Biochemist: The target is an archaeal 8-oxo-dGTP diphosphatase: MEEYPVLVAAAIIVSGGKVLVSRKHEDSRFGPGKWEFPGGKVDFGEHPEASVRRELNEELGIDVETGPLYEILSHVYEIGGEKRHVVILFYLCRIVDGTPSSLESQEFAWVDRTELGSLSFVEGDLPIVDMLQNDSGVWSIRGQDRKI

The starting nanobody, numbered sequentially along its chain, is: QVQLVESGGGSVQAGGSLRLSCAASGRTSSILSIAWFRQAPGKERENVAVIFWETGKTYYAESVKGRFTISRDNAKNTVYLQMNSLKPEDTAVYYCAARSLNGPPYYDPDDYAYWGQGTQVTVSS

Structure prediction before any mutation:
């Protein structure tokens, strides 16, 4: 049993009315094959904004600029009697270089506001999915420019 | 990388039914969703129905709600469009199209990376 939460930083990237989402590997401990927002664990000594930039580069081959913190979520996962408490920092982000590619075999997709409900998200991200579905303003935020 | 083949088109009188099939092959694990589009003479291609591969969630154009049903046979990588209560206005070439994972943020028809050749549906009055 871990005594401390795991800190995760994740990116919300909206471009042309669509948000970037990624799918967990089938062999993941928590939520295998489920969708989530791209990101990962904050390393020791690392600022969460640096963590999200590093993870997006490693996983998807993109460089992002971090904007404001959108929301903080807390969730306890349980698999086979093992519990994992995660605290997730969701940053609004913008792609500043590169085009997403599946570099770690993690699948991804761009989905619009109405399509979020058509994917099976990890339980811990369901509140952020709900917030995004009800936040008209976030979908008009300037994101990845199509004319790059 | 994904091939789509439509079948099941034909001629029918108004009020009749047809069932279209869209067989997917190739890298079908990369499919996010399958849609049916149609294009009537002199008109732009329009979305008719969508089914998401993972969840089976469906969406329909208002003009076909209650009359058309999109479905998937999980075992055969085949998507169906059951068209009931057909009207002359439904006359068009019907296309199936696949939206893939790991692609760019597509828009409208550009959301779909792979297209079939189309199948004609003709509804006579």
């Amino acid at each position: 049993m871990e005594e401390y939460p795991v800190l995760v930083a994740a990116a919300i990237i909206v471009s042309g009315g669509k948000v970037l989402v990624s799918r967990k590997h089938e062999d993941s401990r928590f939520g295998p094959g489920k969708w989530e927002f791209p990101g990962g664990k904050v390393d020791f000594g690392e600022h969460p904004e640096a963590s999200v930039r590093r993870e997006l580069n490693e996983e998807l081959g993109i460089d992002v600029e971090t904007g404001p913190l959108y929301e903080i979520l807390s969730h306890v996962y349980e698999i086979g009697g093992e519990k994992r408490h995660v605290v997730i920092l969701f940053y609004l982000c913008r792609i500043v270089d590169g085009t997403p590619s599946s570099l770690e075999s993690q699948e991804f997709a761009w989905v619009d506001r109405t399509e979020l409900g058509s994917l099976s998200f990890v339980e811990g991200d369901l509140p952020i999915v709900d917030m995004l579905q009800n936040d008209s303003g976030v979908w008009s935020i300037r994101g990845q420019d199509r004319k790059i | 990388q994904v091939q789509l083949v439509e079948s099941g088109g034909g001629s029918v009188q108004a009020g009749g039914s047809l069932r279209l099939s869209c067989a997917a092959s190739g890298r079908t694990s990369s499919i996010l969703s399958i849609a049916w589009f149609r294009q009537a003479p002199g008109k732009e291609r329009e979305n008719v129905a969508v089914i998401f591969w993972e969840t089976g969630k469906t969406y329909y154009a208002e003009s076909v709600k209650g009359r058309f049903t999109i479905s998937r046979d999980n075992a055969k990588n085949t998507v169906y469009l059951q068209m009931n209560s057909l009207k002359p206005e439904d006359t068009a070439v019907y296309y199936c199209a696949a939206r893939s994972l790991n692609g760019p943020p597509y828009y409208d028809p550009d959301d779909y990376a792979y297209w079939g050749q189309g199948t004609q549906v003709t509804v006579s009055s």

Structural biologist: Structures and binding effects alike are computed here, not measured.

Biochemist: Binder S29 in CDR1 grazes target E107, and Y107 in CDR3 rests against target G16 and R146. Does S29Q/Y107W improve the fit?

Structural biologist: No, predicted binding worsens sharply, and no reliable pose emerges. Either mutation could be responsible, so we keep the starting design.

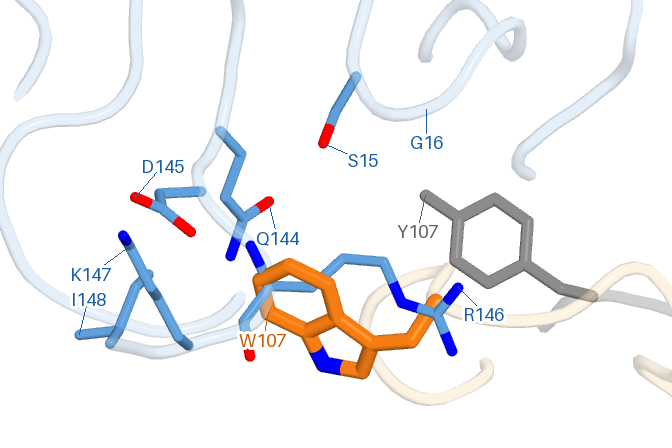
Y107W is overlaid on the earlier pose near target G16 and R146, with the old side chain gray, the new orange and target residues blue. Only one of the repeated predictions is pictured each time, with dashes for its possible hydrogen bonds; the text goes by what most predictions agree on, which may be fewer bonds.

Biochemist: Binder P105 in CDR3 lies against target W110. Should we expect P105L to help?

Structural biologist: Yes, expect a large improvement. Leucine keeps target W110 and adds S15 and K18, probably because its longer nonpolar side chain covers more surface. Binder F52 and Y59 also gain packing against target L119 and T114, respectively. P105L carries forward.

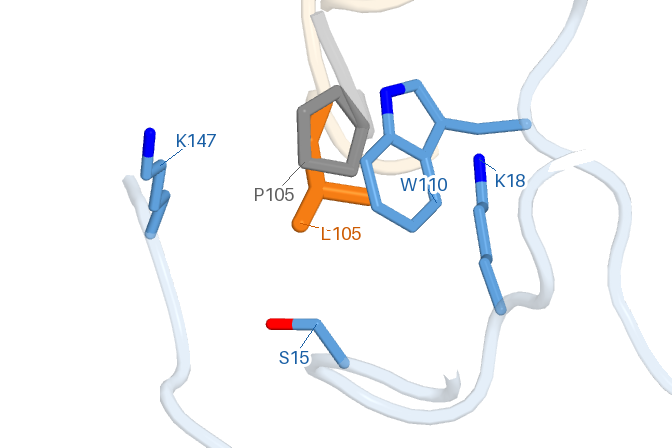
P105L is shown with target S15, K18 and W110.

Biochemist: Binder L101 in CDR3 contacts target W35 and E107. Would L101V leave binding unaffected?

Structural biologist: No, predicted binding drops steeply, with no dependable pose. Valine is shorter and branches nearer the backbone, which this version of the loop may accommodate poorly.

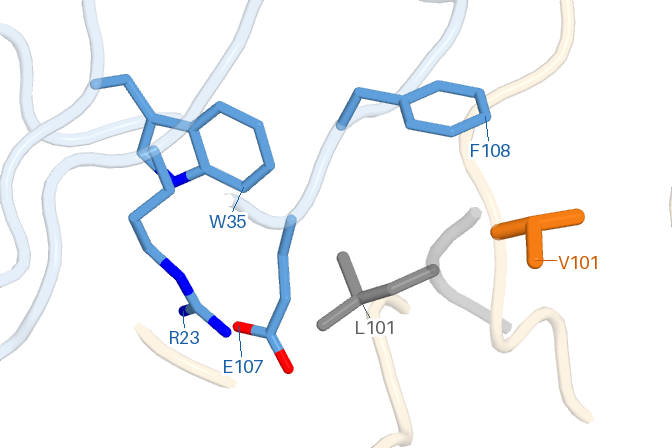
L101V is overlaid on the earlier pose near target W35 and E107.

Biochemist: Binder Y107 now touches target G16 and K18, hydrogen-bonding to the G16 backbone. Could changing it alongside L101, as L101V/Y107S, boost affinity?

Structural biologist: No, modelled binding is much weaker and the placement uncertain. L101V already does badly alone, so this says little about serine.

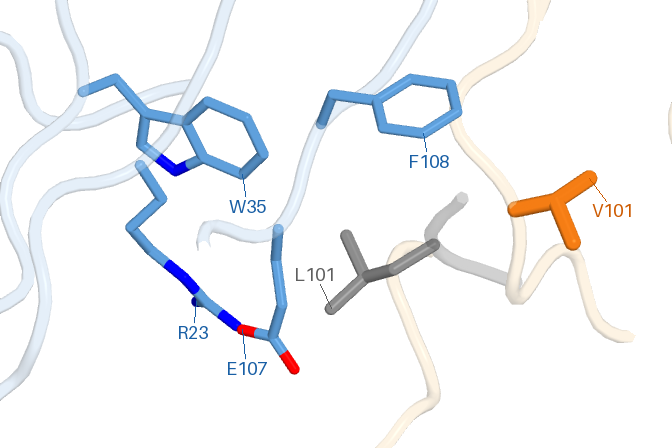
L101V from this double mutant is superimposed on the earlier pose beside target W35 and E107.

Biochemist: Binder F52 in CDR2 sits against target E115, S118 and L119. Is F52Y/Y107A, again replacing the tyrosine beside target G16, an upgrade over the best design so far?

Structural biologist: No, it's a large predicted downgrade. Binder Y52 hydrogen-bonds to target E115 but loses L119, A107 only brushes target R146, and Y59 loses its packing against target T114. The lost contacts may outweigh the new bond, though neither mutation is isolated.

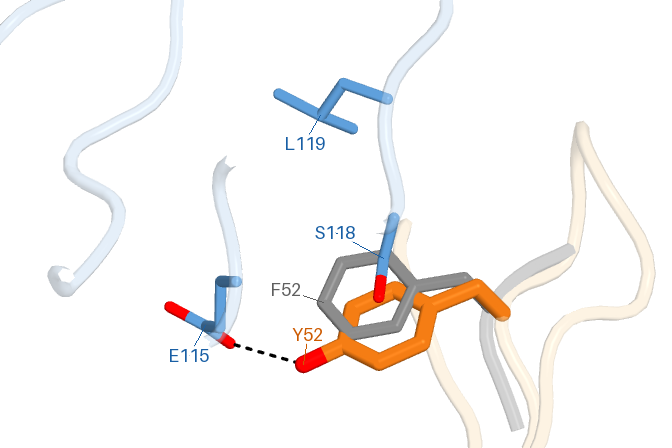
F52Y is shown with target E115, S118 and L119.

Biochemist: Does F52N/L101S improve complementarity where the binder's phenylalanine meets target L119 and its leucine meets target W35?

Structural biologist: No, computed binding is far worse, without a convincing pose. Two small polar replacements probably sacrifice too much nonpolar packing.

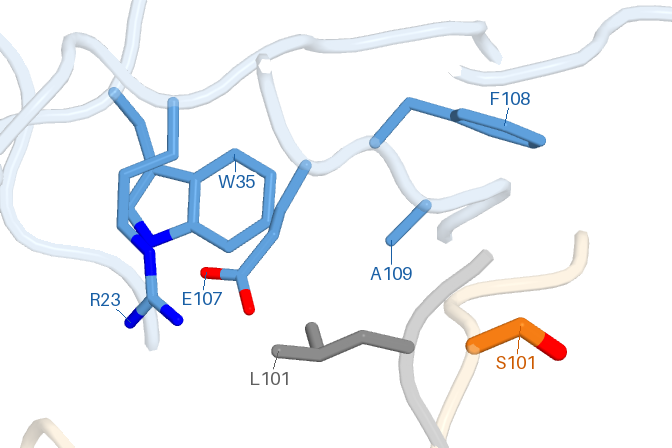
L101S is overlaid on the earlier pose near target W35 and E107.

Biochemist: If we introduce Y107W alone, replacing the tyrosine against target G16 and K18, should we expect improvement?

Structural biologist: No, expect a steep decline. There is no trustworthy pose to inspect, but the larger indole ring may not fit there.

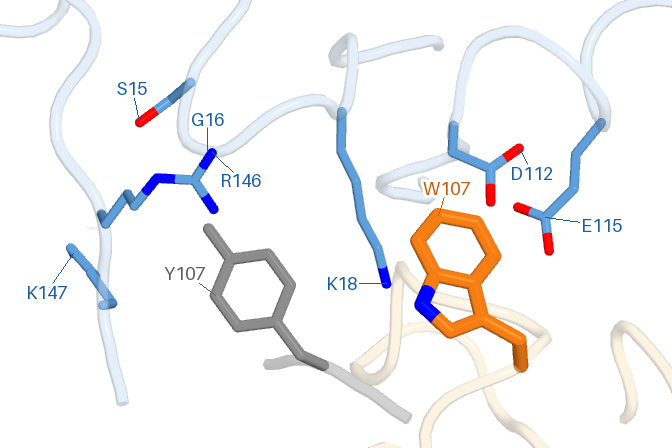
Y107W is superimposed on the earlier pose beside target G16 and K18.

Biochemist: Binder S33 in CDR1 has no consistent target contact, while Y106 in CDR3 hydrogen-bonds through its backbone to target K18. Is it true that S33A/Y106G leaves binding unaffected?

Structural biologist: No, predicted binding rises, and both mutations carry forward. Binder A33 still makes no regular contact and G106 keeps the backbone bond, so the contacts don't explain the gain. Glycine might let the loop settle more comfortably.

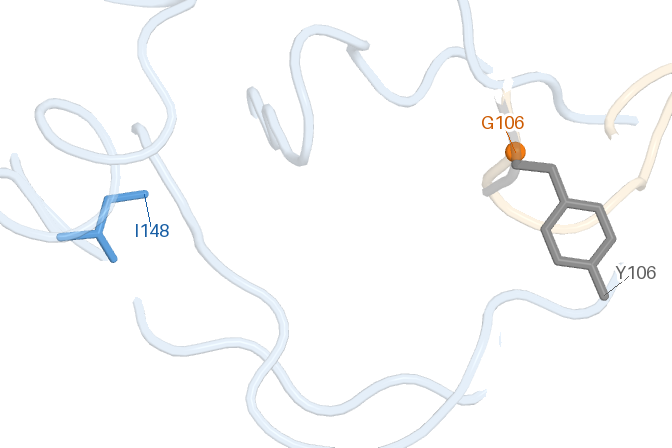
Y106G is shown with target I148.

Biochemist: In CDR3, P104 skims target W110, and L105 contacts target S15, K18 and W110. Could P104K/L105H strengthen binding?

Structural biologist: No, it is predicted to weaken binding greatly, leaving the pose unresolved. Losing proline's rigidity, adding positive charge near target K18, or making binder position 105 polar could each contribute.

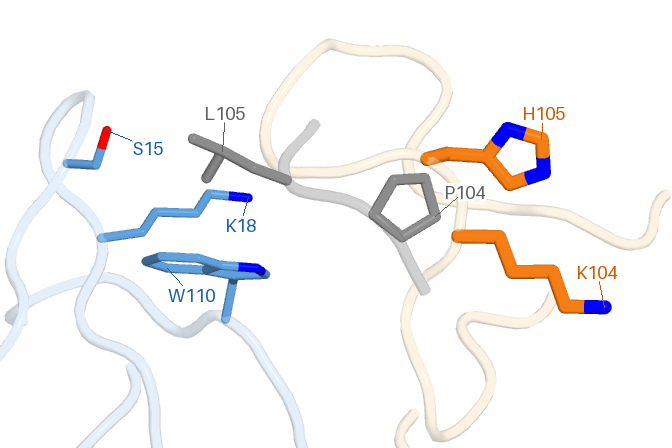
P104K/L105H is overlaid on the earlier pose near target S15, K18 and W110.

Biochemist: Binder T55 in CDR2 touches target S118 and L119 and hydrogen-bonds to the S118 backbone. Is T55S an upgrade?

Structural biologist: No, it's a predicted downgrade. Serine keeps the bond but loses target L119, suggesting that threonine's methyl group supplies useful packing. Binder E54 also trades its hydrogen bond to target W35 for a salt bridge with target R23.

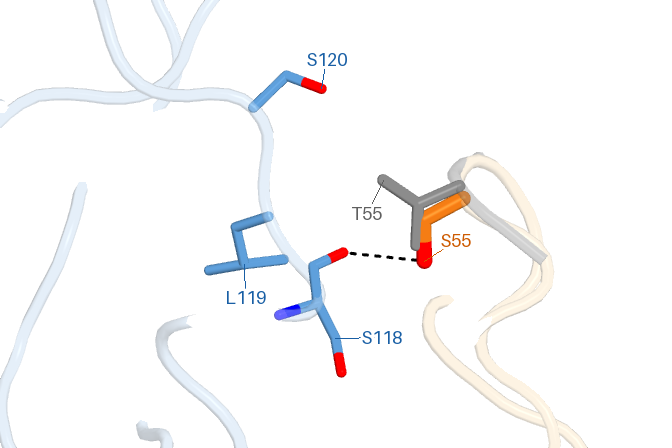
T55S is shown with target S118, L119 and S120.

Biochemist: Binder L32 in CDR1 lightly touches target W35, A109 and L119, the last also contacted by binder F52. Does L32I/F52Y improve the fit?

Structural biologist: No, modelled binding worsens greatly, with no reliable placement. Both mutants containing F52Y fare badly, which makes the added hydroxyl suspect, but each includes another mutation.

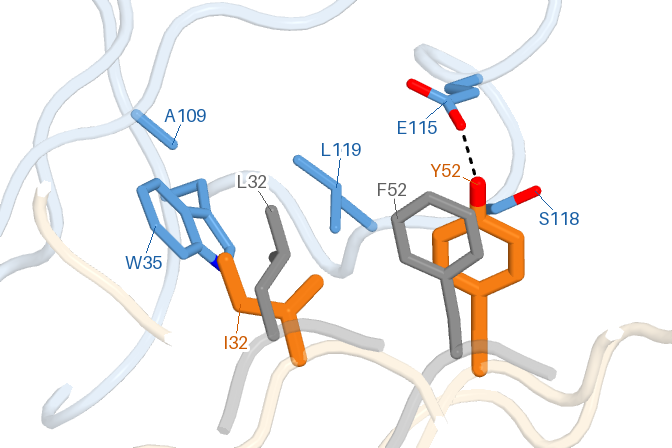
L32I/F52Y is shown with target W35, A109, E115, S118 and L119.

Biochemist: Binder R99 in CDR3 forms a salt bridge with target E115 and hydrogen-bonds to the target W110 backbone, though it lies near the target's positive K18. Should we expect improvement from L32Y/R99Y, which also replaces that lightly touching leucine?

Structural biologist: No, expect a large decline and no clear pose. Tyrosine cannot preserve the salt bridge, and two new rings may crowd the interface. Their effects can't be separated.

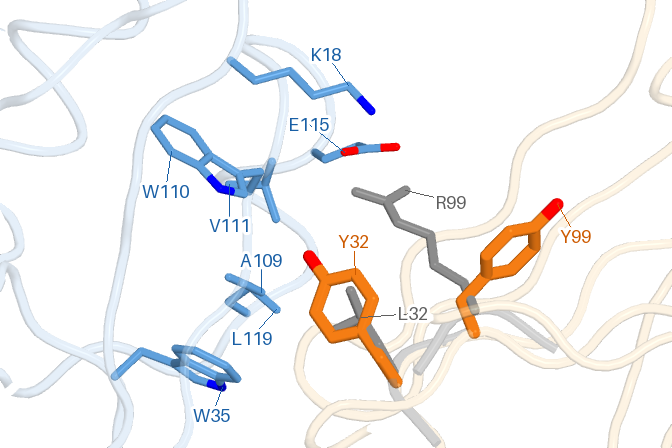
L32Y/R99Y is overlaid on the earlier pose near target K18, W35, W110 and E115.

Biochemist: Binder S100 in CDR3 makes no lasting target contact, and L101 still rests against target W35 and E107. Would S100E/L101V leave binding unchanged?

Structural biologist: No, predicted binding rises, making this the best design so far. Valine retains both contacts, and binder E54 gains a salt bridge with target R23. Binder E100 has no persistent contact, so it may act indirectly through loop shape or charge. Valine's effect seems to depend on context, but S33A/Y106G has also arrived since its earlier failures, so S100E can't take sole credit.

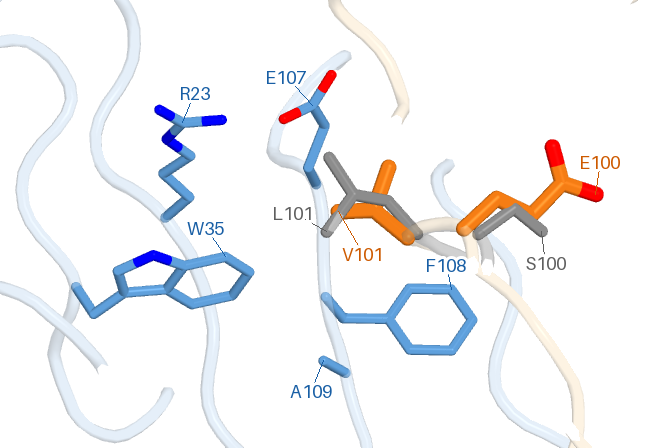
S100E/L101V is shown with target R23, W35 and E107.

Biochemist: Binder L105 still spans target S15, K18 and W110. Could L105V boost affinity?

Structural biologist: No, computed binding falls sharply. Valine keeps target K18 and W110 but misses S15. Binder N102 and Y107 also lose packing against target E107 and K18, respectively. Leucine's reach probably matters here.

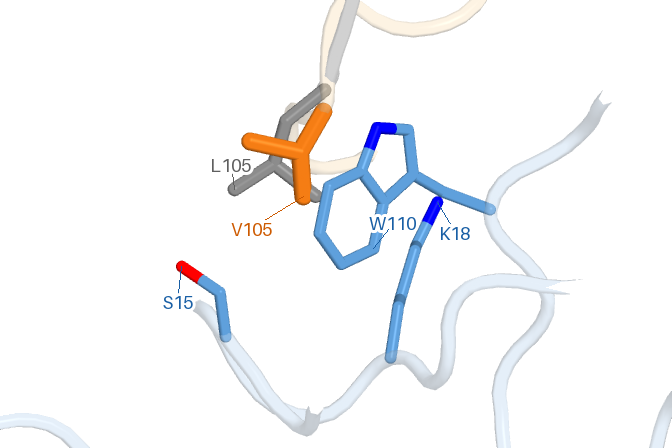
L105V is shown with target S15, K18 and W110.

Biochemist: Binder Y107 still contacts target G16 and K18, while its CDR3 neighbor D108 has no stable target partner. Is Y107S/D108G an upgrade over the best design so far?

Structural biologist: No, it's a predicted sideways move and isn't kept. Binder S107 merely grazes target K18, and N102 loses target E107, while Y59 gains packing against target S118. That gain or glycine's flexibility might compensate, or the tyrosine may matter little in this background.

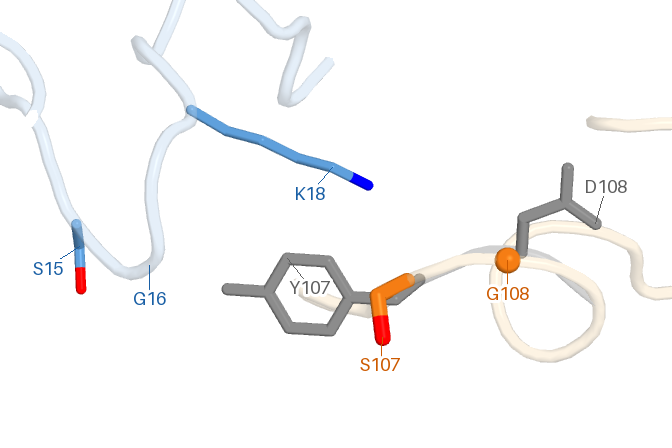
Y107S/D108G is shown with target S15, G16 and K18.

Biochemist: Which design comes out best overall?

Structural biologist: The one carrying S33A/S100E/L101V/P105L/Y106G, which has a confidently modelled interface and much better predicted binding than the start: QVQLVESGGGSVQAGGSLRLSCAASGRTSSILAIAWFRQAPGKERENVAVIFWETGKTYYAESVKGRFTISRDNAKNTVYLQMNSLKPEDTAVYYCAAREVNGPLGYDPDDYAYWGQGTQVTVSS

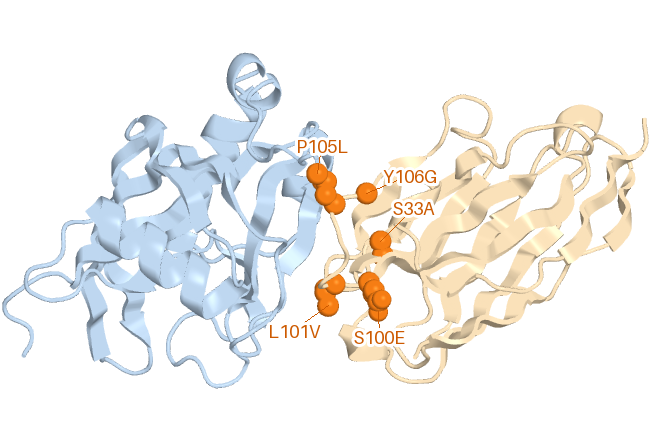
The final complex shows the target in pale blue and the binder in pale orange, with side chains that differ from the start as orange spheres.

Biochemist: What does this target want from a binder?

Structural biologist: Most clearly, the predictions favor leucine at binder position 105, reaching across target S15, K18 and W110. They also favor an aliphatic residue at binder 101 against target W35 and E107, with valine succeeding only alongside binder A33, E100 and G106. In CDR2, they favor keeping the F52 ring and the T55 methyl group against the target's S118 and L119 patch.

Polar contacts complete the modelled interface. Binder E54, R99 and D111 form salt bridges with target R23, E115 and K18, respectively. Binder Y59 hydrogen-bonds to target T114 and S118, and binder N102 to the target F108 backbone, although no mutant isolates these interactions.

The predictions disfavor valine or proline at binder 105, serine at 55 and tryptophan at 107, where serine is tolerated alongside D108G. Replacing binder F52 or R99 also looks risky, though that evidence comes only from double mutants.